The binder, an antibody Fv, covers a largely helical face and an adjoining strand of a bacterial RelE/ParE family toxin from a type II toxin-antitoxin system. This surface mixes aromatic and aliphatic side chains with acidic and basic ones. All structures and binding effects described here are computed predictions, not measurements.

Target sequence: MTSRVRFEDEADAEYRAAARWYEGRRTGLALEFFDAVDAAVRQIVDLPRAGAKVPRLPTSLPVRRIPVKRFPYHVVYLEESAAIRVLALAHDRRKPGYWKSRLP

Starting binder: VH: QVQLVQSGAEVKKPGASVKVSCKGSGYIALLLIIHWVRQAPGQRLEWIGEIDAADGDTRYNQKFKGRVTLTVDISASTAYMELSSLRSEDTAVYYCARSGREFRSFTIWGQGTLVTVSS VL: DVVMTQSPLSLPVTPGEPASISCRSSQSVVDSDGYNYLNWYLQKPGQSPQLLIYGASNRFSGVPDRFSGSGSGTDFTLKISRVEAEDVGVYYCMQSFQYPFTFGQGTKVEIK

Backbone model:
Amino acid sequence: MTSRVRFEDEADAEYRAAARWYEGRRTGLALEFFDAVDAAVRQIVDLPRAGAKVPRLPTSLPVRRIPVKRFPYHVVYLEESAAIRVLALAHDRRKPGYWKSRLP
Amino acid sequence: QVQLVQSGAEVKKPGASVKVSCKGSGYIALLLIIHWVRQAPGQRLEWIGEIDAADGDTRYNQKFKGRVTLTVDISASTAYMELSSLRSEDTAVYYCARSGREFRSFTIWGQGTLVTVSS
Amino acid sequence: DVVMTQSPLSLPVTPGEPASISCRSSQSVVDSDGYNYLNWYLQKPGQSPQLLIYGASNRFSGVPDRFSGSGSGTDFTLKISRVEAEDVGVYYCMQSFQYPFTFGQGTKVEIK
């Protein structure tokens, strides 16, 4: 079954900012980053429980994270009954849990 | 290598509808935006609308709102454009194209589908 | 809608000589971070359009370095330093800052 994927506005903004930053480093690097993020999202759709659980959250909020290969980012997501919500595209150096204000 | 392959040419009468398909070789990436653009004979390119492959959210050029519907079937790697209440002015080559979210540039285009509307 | 105006609309060139195409938008196409949502496409005879330049000045992958883009805000230029026979076709600028996305009229480049 194919689940719908919804990026929170803040996650979409994080993705766009990162992509622009990488393109500024080298022409075409944003496209490589796109491919890596898309692969991570596709892995989530195929296996929603593949990501590591984020600790210290209620059991009703099974938030998980999965690494973006080759780049220092994780996709932070919440599996819901009809959709996958991407809460953040989190740089590895950001404060753990900074995205928690985006939870329902 | 990613390609977008569109359905074949269509001949329609005024008042009919047309549905053009756009199939990605391999798959449609979930971060892609699929756009539809048309080109009437001798005219400039005209953007019709876009659909977010991940959640199906759409935006339409107001010129076509009410007559155009964009959809995506992710499992079939196929985007669709349906245009209703056809007029002779809708005779054009219809293209699908893809963009990422970040630069809104059309990096890959389908081969085009000629839709001819004649009475 | 943002109106995109190209000049010239027809550009006959001698092979090996430079070509320059202007594109002007009726409104700024620059976002708050300074990114220009200005794209250049080439439509060769009988083909789909292909991306040449994004962000006003960034060459897309595989585009020869004889193509360069410049400009900001409302005034943009595409230059071909030495036109080759394979460069013939219609060149379009497009803004993707505001919906609906809009194209210029096209500039037909052809060999004299």

Numbering is sequential along each chain. Each round edits the incumbent, the best design so far.

## Round 1: heavy-chain D55S

Serine replaces Asp55 in CDR-H2, whose backbone hydrogen-bonds to target Arg4. For the D55S variant, predicted affinity rises sharply relative to the start, and it becomes the incumbent. Ser55 forms a backbone-to-backbone hydrogen bond with target Val5 and rests against target Arg6, suggesting that the smaller residue eases pairing with the strand.

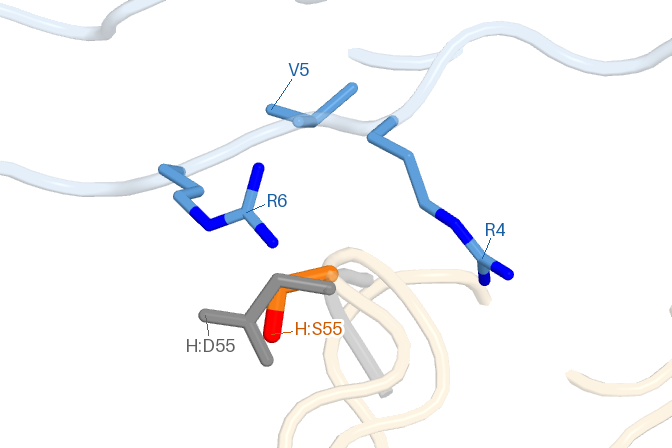
Heavy-chain D55S, with the old side chain gray, the new one orange, and target Arg4, Val5 and Arg6 blue. These views use one predicted model apiece and draw its polar contacts as dashes; some don't hold up in repeat predictions, and the text doesn't count them.

## Round 2: heavy-chain L32Y

Leu32 in CDR-H1, which contacts target Phe34, becomes tyrosine. Carrying L32Y, the design is predicted to be a stronger binder than the incumbent, and the edit is kept. Tyr32 retains that contact, reaches target Asp38 and hydrogen-bonds to the side chain and backbone of target Asp35. A hydroxyl-tipped ring plausibly suits this boundary between nonpolar and acidic surface.

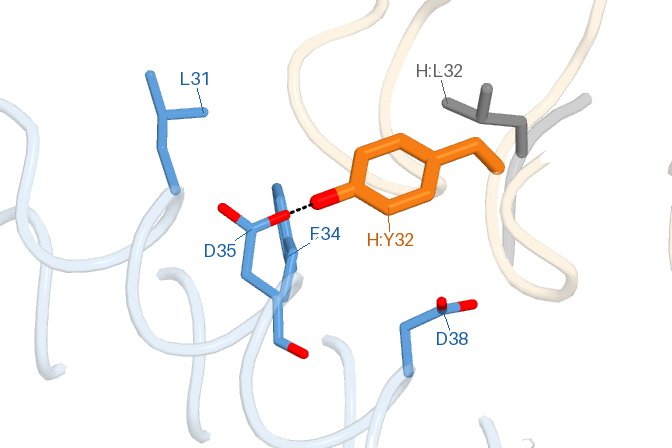
Heavy-chain L32Y with target Phe34, Asp35 and Asp38.

## Round 3: heavy-chain E102M

Methionine replaces Glu102 in CDR-H3, which forms salt bridges with target Arg16 and Arg20 and touches target Phe34. The E102M variant's computed affinity sinks below the incumbent's. Met102 contacts the same residues plus target Ala19, but both bridges disappear, as does one between heavy-chain Arg101 and target Asp12. Nonpolar contact apparently cannot replace charge pairing here.

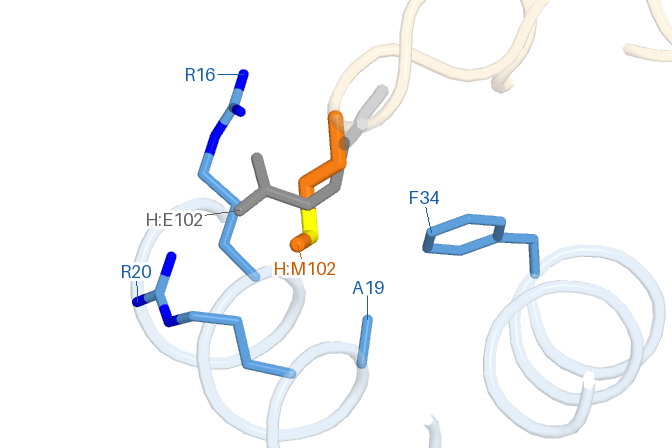
Heavy-chain E102M with target Arg16, Ala19, Arg20 and Phe34.

## Round 4: heavy-chain F103R

Phe103, nestled against target Arg20, Glu23, Ala30 and Phe34, becomes arginine. Once F103R is made, the modelled interaction is severely undermined. The variant cannot be placed reliably on the target, so its contacts are unknown. Removing a ring while adding positive charge near target Arg20 may be responsible.

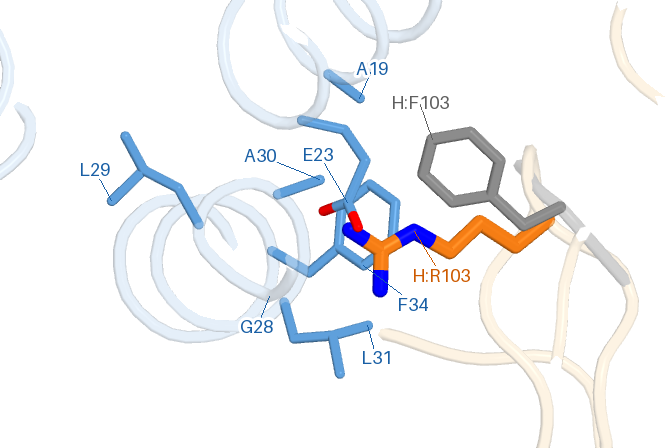
Heavy-chain F103R laid onto the earlier design's pose, with target Glu23, Ala30 and Phe34.

## Round 5: light-chain Y54W

Tryptophan replaces framework Tyr54, which hydrogen-bonds to target Glu23 and the backbone of target Gly28. The predicted effect of Y54W is to reduce binding greatly. Trp54 still touches target Glu23 but makes neither bond, which suggests that the tyrosine hydroxyl matters more than ring size.

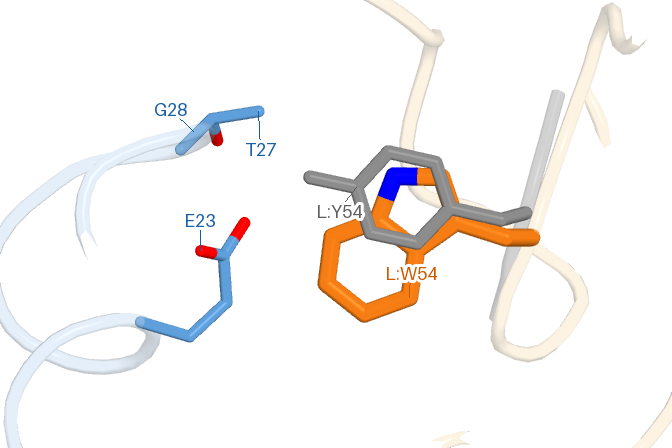
Light-chain Y54W with target Glu23, Thr27 and Gly28.

## Round 6: heavy-chain D57R

Asp57, the salt-bridge partner of target Arg6, becomes arginine. Owing to D57R, the computed interaction is greatly weakened. Arg57 finds no lasting partner, and heavy-chain Tyr32 loses its hydrogen bonds to target Asp35. The charge reversal probably turns attraction to the strand into repulsion.

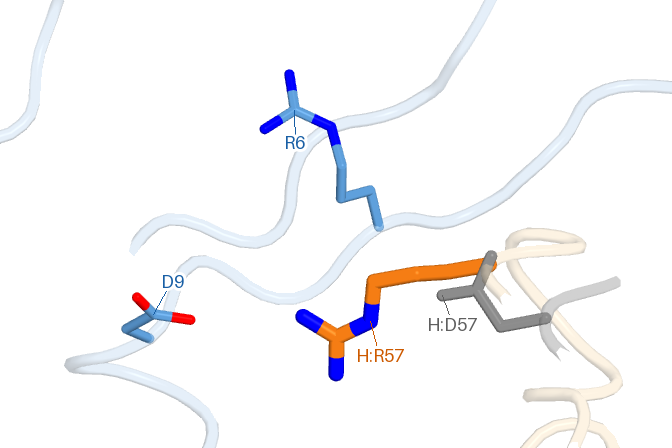
Heavy-chain D57R with target Arg6 and Asp9.

## Round 7: heavy-chain L30K

Lysine replaces Leu30, which lies against target Arg42 and Val45 and hydrogen-bonds through its backbone to target Asp38. For the L30K variant, predicted affinity falls far below the incumbent's. Lys30 keeps only the contact with target Val45, and heavy-chain Ile28 loses its backbone bond to target Arg42. A positive charge is probably unwelcome on nonpolar surface beside an arginine.

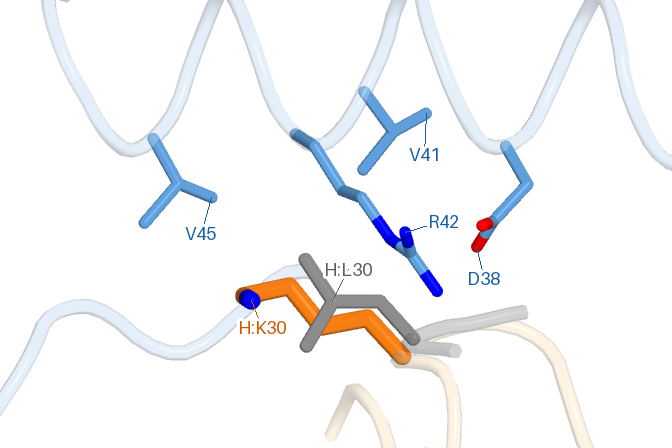
Heavy-chain L30K with target Asp38, Val41, Arg42 and Val45.

## Round 8: heavy-chain L30W

The same Leu30, in contact with target Asp38, Arg42 and Val45, becomes tryptophan. Carrying L30W, the design is expected to be a much weaker binder than the incumbent. Trp30 spreads across target Thr2, Ser3, Val5, Val41, Arg42 and Val45, yet the backbone bonds to target Asp38 and Arg42 are lost. The bulky ring may displace the loop, costing more than the wider contact returns.

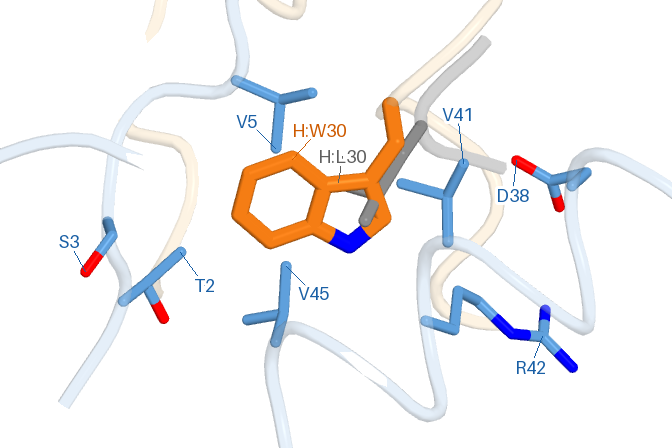
Heavy-chain L30W with target Thr2, Val5, Asp38, Arg42 and Val45.

## Round 9: heavy-chain E102Y

Tyrosine replaces Glu102, the acid paired with target Arg16 and Arg20. The E102Y variant's modelled affinity sinks far below the incumbent's. Tyr102 hydrogen-bonds to target Asp12 and meets target Tyr15, Arg16 and Phe34, while heavy-chain Phe103 and light-chain Tyr37 lose contacts with target Arg20. As with methionine, the missing salt bridges are a likely cause.

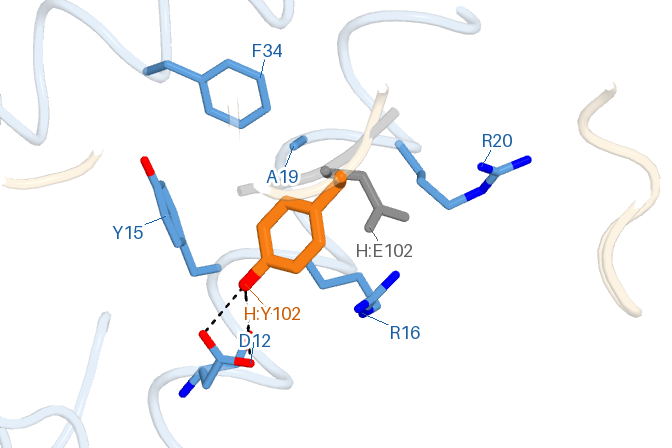
Heavy-chain E102Y with target Asp12, Tyr15, Arg16 and Arg20.

## Round 10: heavy-chain S105M

Ser105 in CDR-H3, which has no consistent contact with the target, becomes methionine. Once S105M is made, the predicted interaction is strengthened, and the edit joins D55S and L32Y in the incumbent. Met105 reaches target Leu31, so the longer side chain probably covers previously unused nonpolar surface.

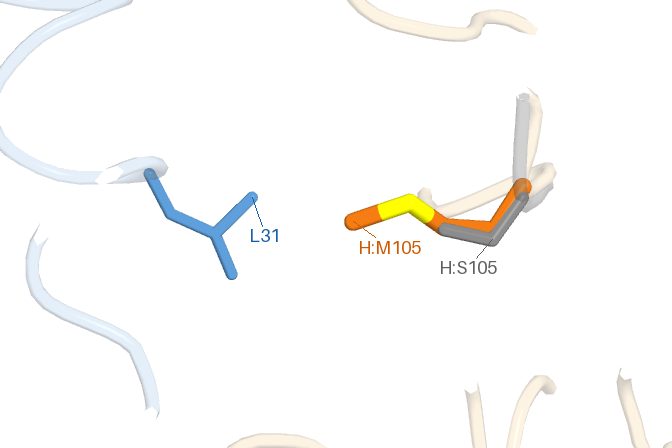
Heavy-chain S105M with target Leu31.

## Round 11: heavy-chain Y27R

Arginine replaces Tyr27, which leans on target Arg42. In the prediction, Y27R leaves binding about as it was, and the edit is not kept. Arg27 forms a salt bridge with target Asp46 but remains against the like-charged target Arg42, and the two effects may cancel.

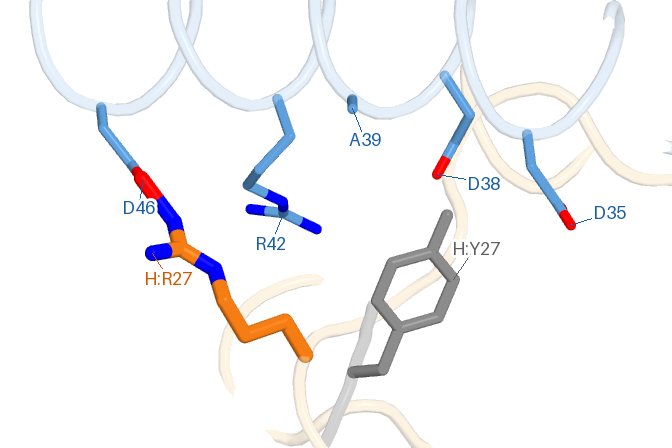
Heavy-chain Y27R with target Asp38, Arg42 and Asp46.

## Round 12: heavy-chain R101E

Glutamate replaces Arg101, which pairs with target Asp12, touches target Tyr15 and makes a backbone hydrogen bond to target Arg16 despite their like charges. Owing to R101E, the modelled interaction is undermined. The binder adopts a different pose, in which the Glu101 backbone bonds to target Glu8, bringing two acids together. Losing the salt bridge plausibly contributes, although the shift complicates interpretation.

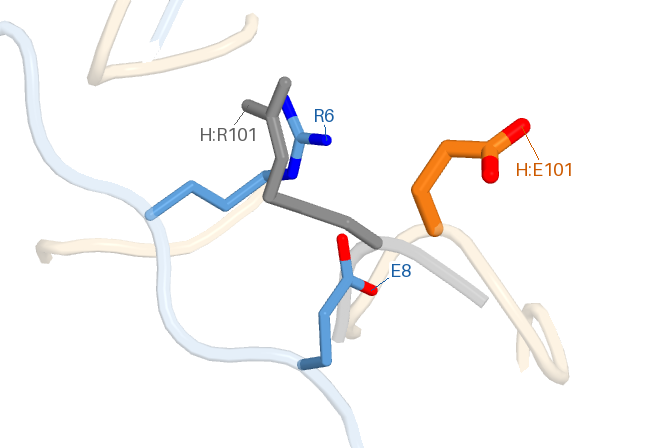
Heavy-chain R101E with target Arg6 and Glu8, the old binder laid onto the new pose.

## Round 13: heavy-chain A29R+Y32R+R101E

Arginines replace Ala29, which grazes target Asp38, and Tyr32, which engages target Phe34, Asp35 and Asp38. Glutamate again replaces Arg101, the partner of target Asp12. For the A29R+Y32R+R101E variant, computed affinity falls steeply relative to the incumbent. No reliable pose emerges to explain the loss. R101E is unfavorable alone, but the effects of the two arginines cannot be separated.

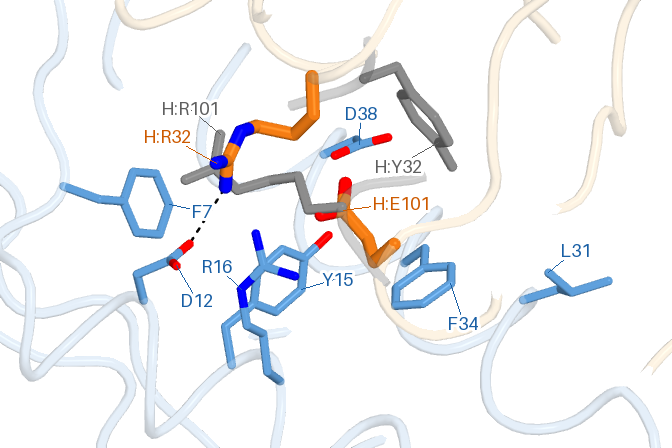
Heavy-chain Y32R+R101E with target Asp12, Tyr15, Phe34 and Asp38.

## Round 14: heavy-chain A29G+A54G+G100D

Glycines replace Ala29, which grazes target Asp38, and Ala54, whose backbone pairs with target Val5. Aspartate replaces Gly100, which lightly brushes target Phe34. Carrying A29G+A54G+G100D, the design is predicted to bind more strongly and becomes the incumbent.

Both glycines preserve the earlier contacts, and Asp100 settles against target Phe34. Elsewhere, heavy-chain Leu31 reaches target Tyr15 and the backbone of heavy-chain Val72 bonds to target Arg4, while heavy-chain Glu102 leaves target Phe34. Added flexibility or fuller packing may help, but no single edit can be credited.

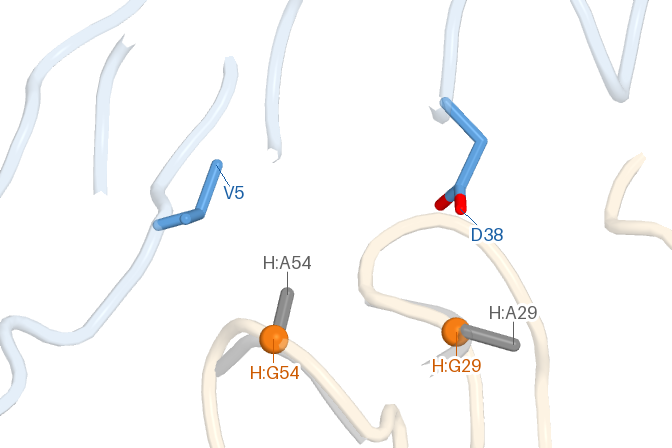
Heavy-chain A29G+A54G with target Val5 and Asp38.

## Round 15: heavy-chain L30I

Isoleucine replaces Leu30, now against target Val41, Arg42 and Val45 and backbone-bonded to target Asp38. The L30I variant's predicted affinity stays roughly level with the incumbent's, so leucine remains. Ile30 keeps these contacts and adds target Val5, while heavy-chain Ile74 leaves target Arg4. Unlike lysine or tryptophan, a similarly sized aliphatic residue appears to fit.

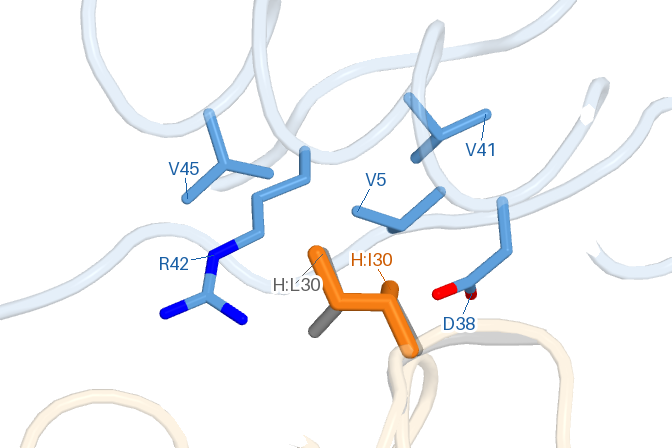
Heavy-chain L30I with target Val5, Asp38, Val41, Arg42 and Val45.

## The resulting design and the target's preferences

The best design carries heavy-chain A29G+L32Y+A54G+D55S+G100D+S105M and is predicted to bind far more strongly than the start.

Final binder: VH: QVQLVQSGAEVKKPGASVKVSCKGSGYIGLLYIIHWVRQAPGQRLEWIGEIDAGSGDTRYNQKFKGRVTLTVDISASTAYMELSSLRSEDTAVYYCARSDREFRMFTIWGQGTLVTVSS VL: DVVMTQSPLSLPVTPGEPASISCRSSQSVVDSDGYNYLNWYLQKPGQSPQLLIYGASNRFSGVPDRFSGSGSGTDFTLKISRVEAEDVGVYYCMQSFQYPFTFGQGTKVEIK

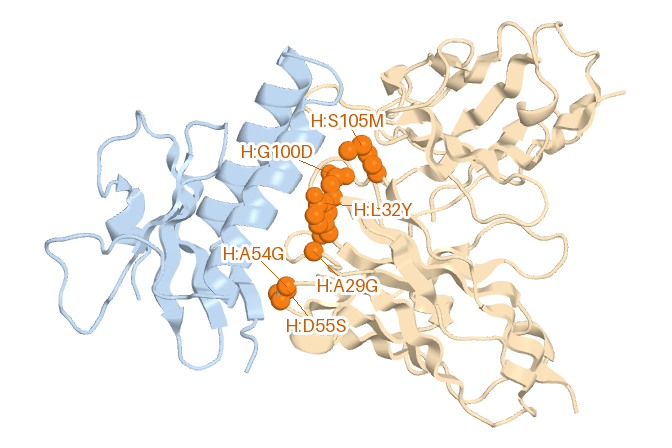
The final complex, with the target pale blue, the binder pale orange and side chains that differ from the start as orange spheres.

Along the target's strand, the predictions favor small residues at heavy-chain positions 54 and 55, whose backbones pair with target Val5, and an acid at heavy-chain 57 facing target Arg6. On the helix bearing target Asp38, they favor leucine or isoleucine at heavy-chain 30 and tyrosine at heavy-chain 32. Heavy-chain Leu31 packs broadly between them but is untested, while heavy-chain 27 accepts tyrosine or arginine.

In heavy-chain CDR-H3, the favored residues are Arg101 opposite target Asp12, Glu102 between target Arg16 and Arg20, Phe103 against target Ala30 and Phe34, and Met105 on target Leu31. Light-chain 54 is best left as a hydrogen-bonding tyrosine. Heavy-chain Gly29, Gly54 and Asp100 are supported only as a group.

The predictions disfavor removing or reversing the paired charges at heavy-chain 57, 101 and 102, placing positive charge at heavy-chain 30 or 103, and introducing larger rings at the expense of existing hydrogen bonds.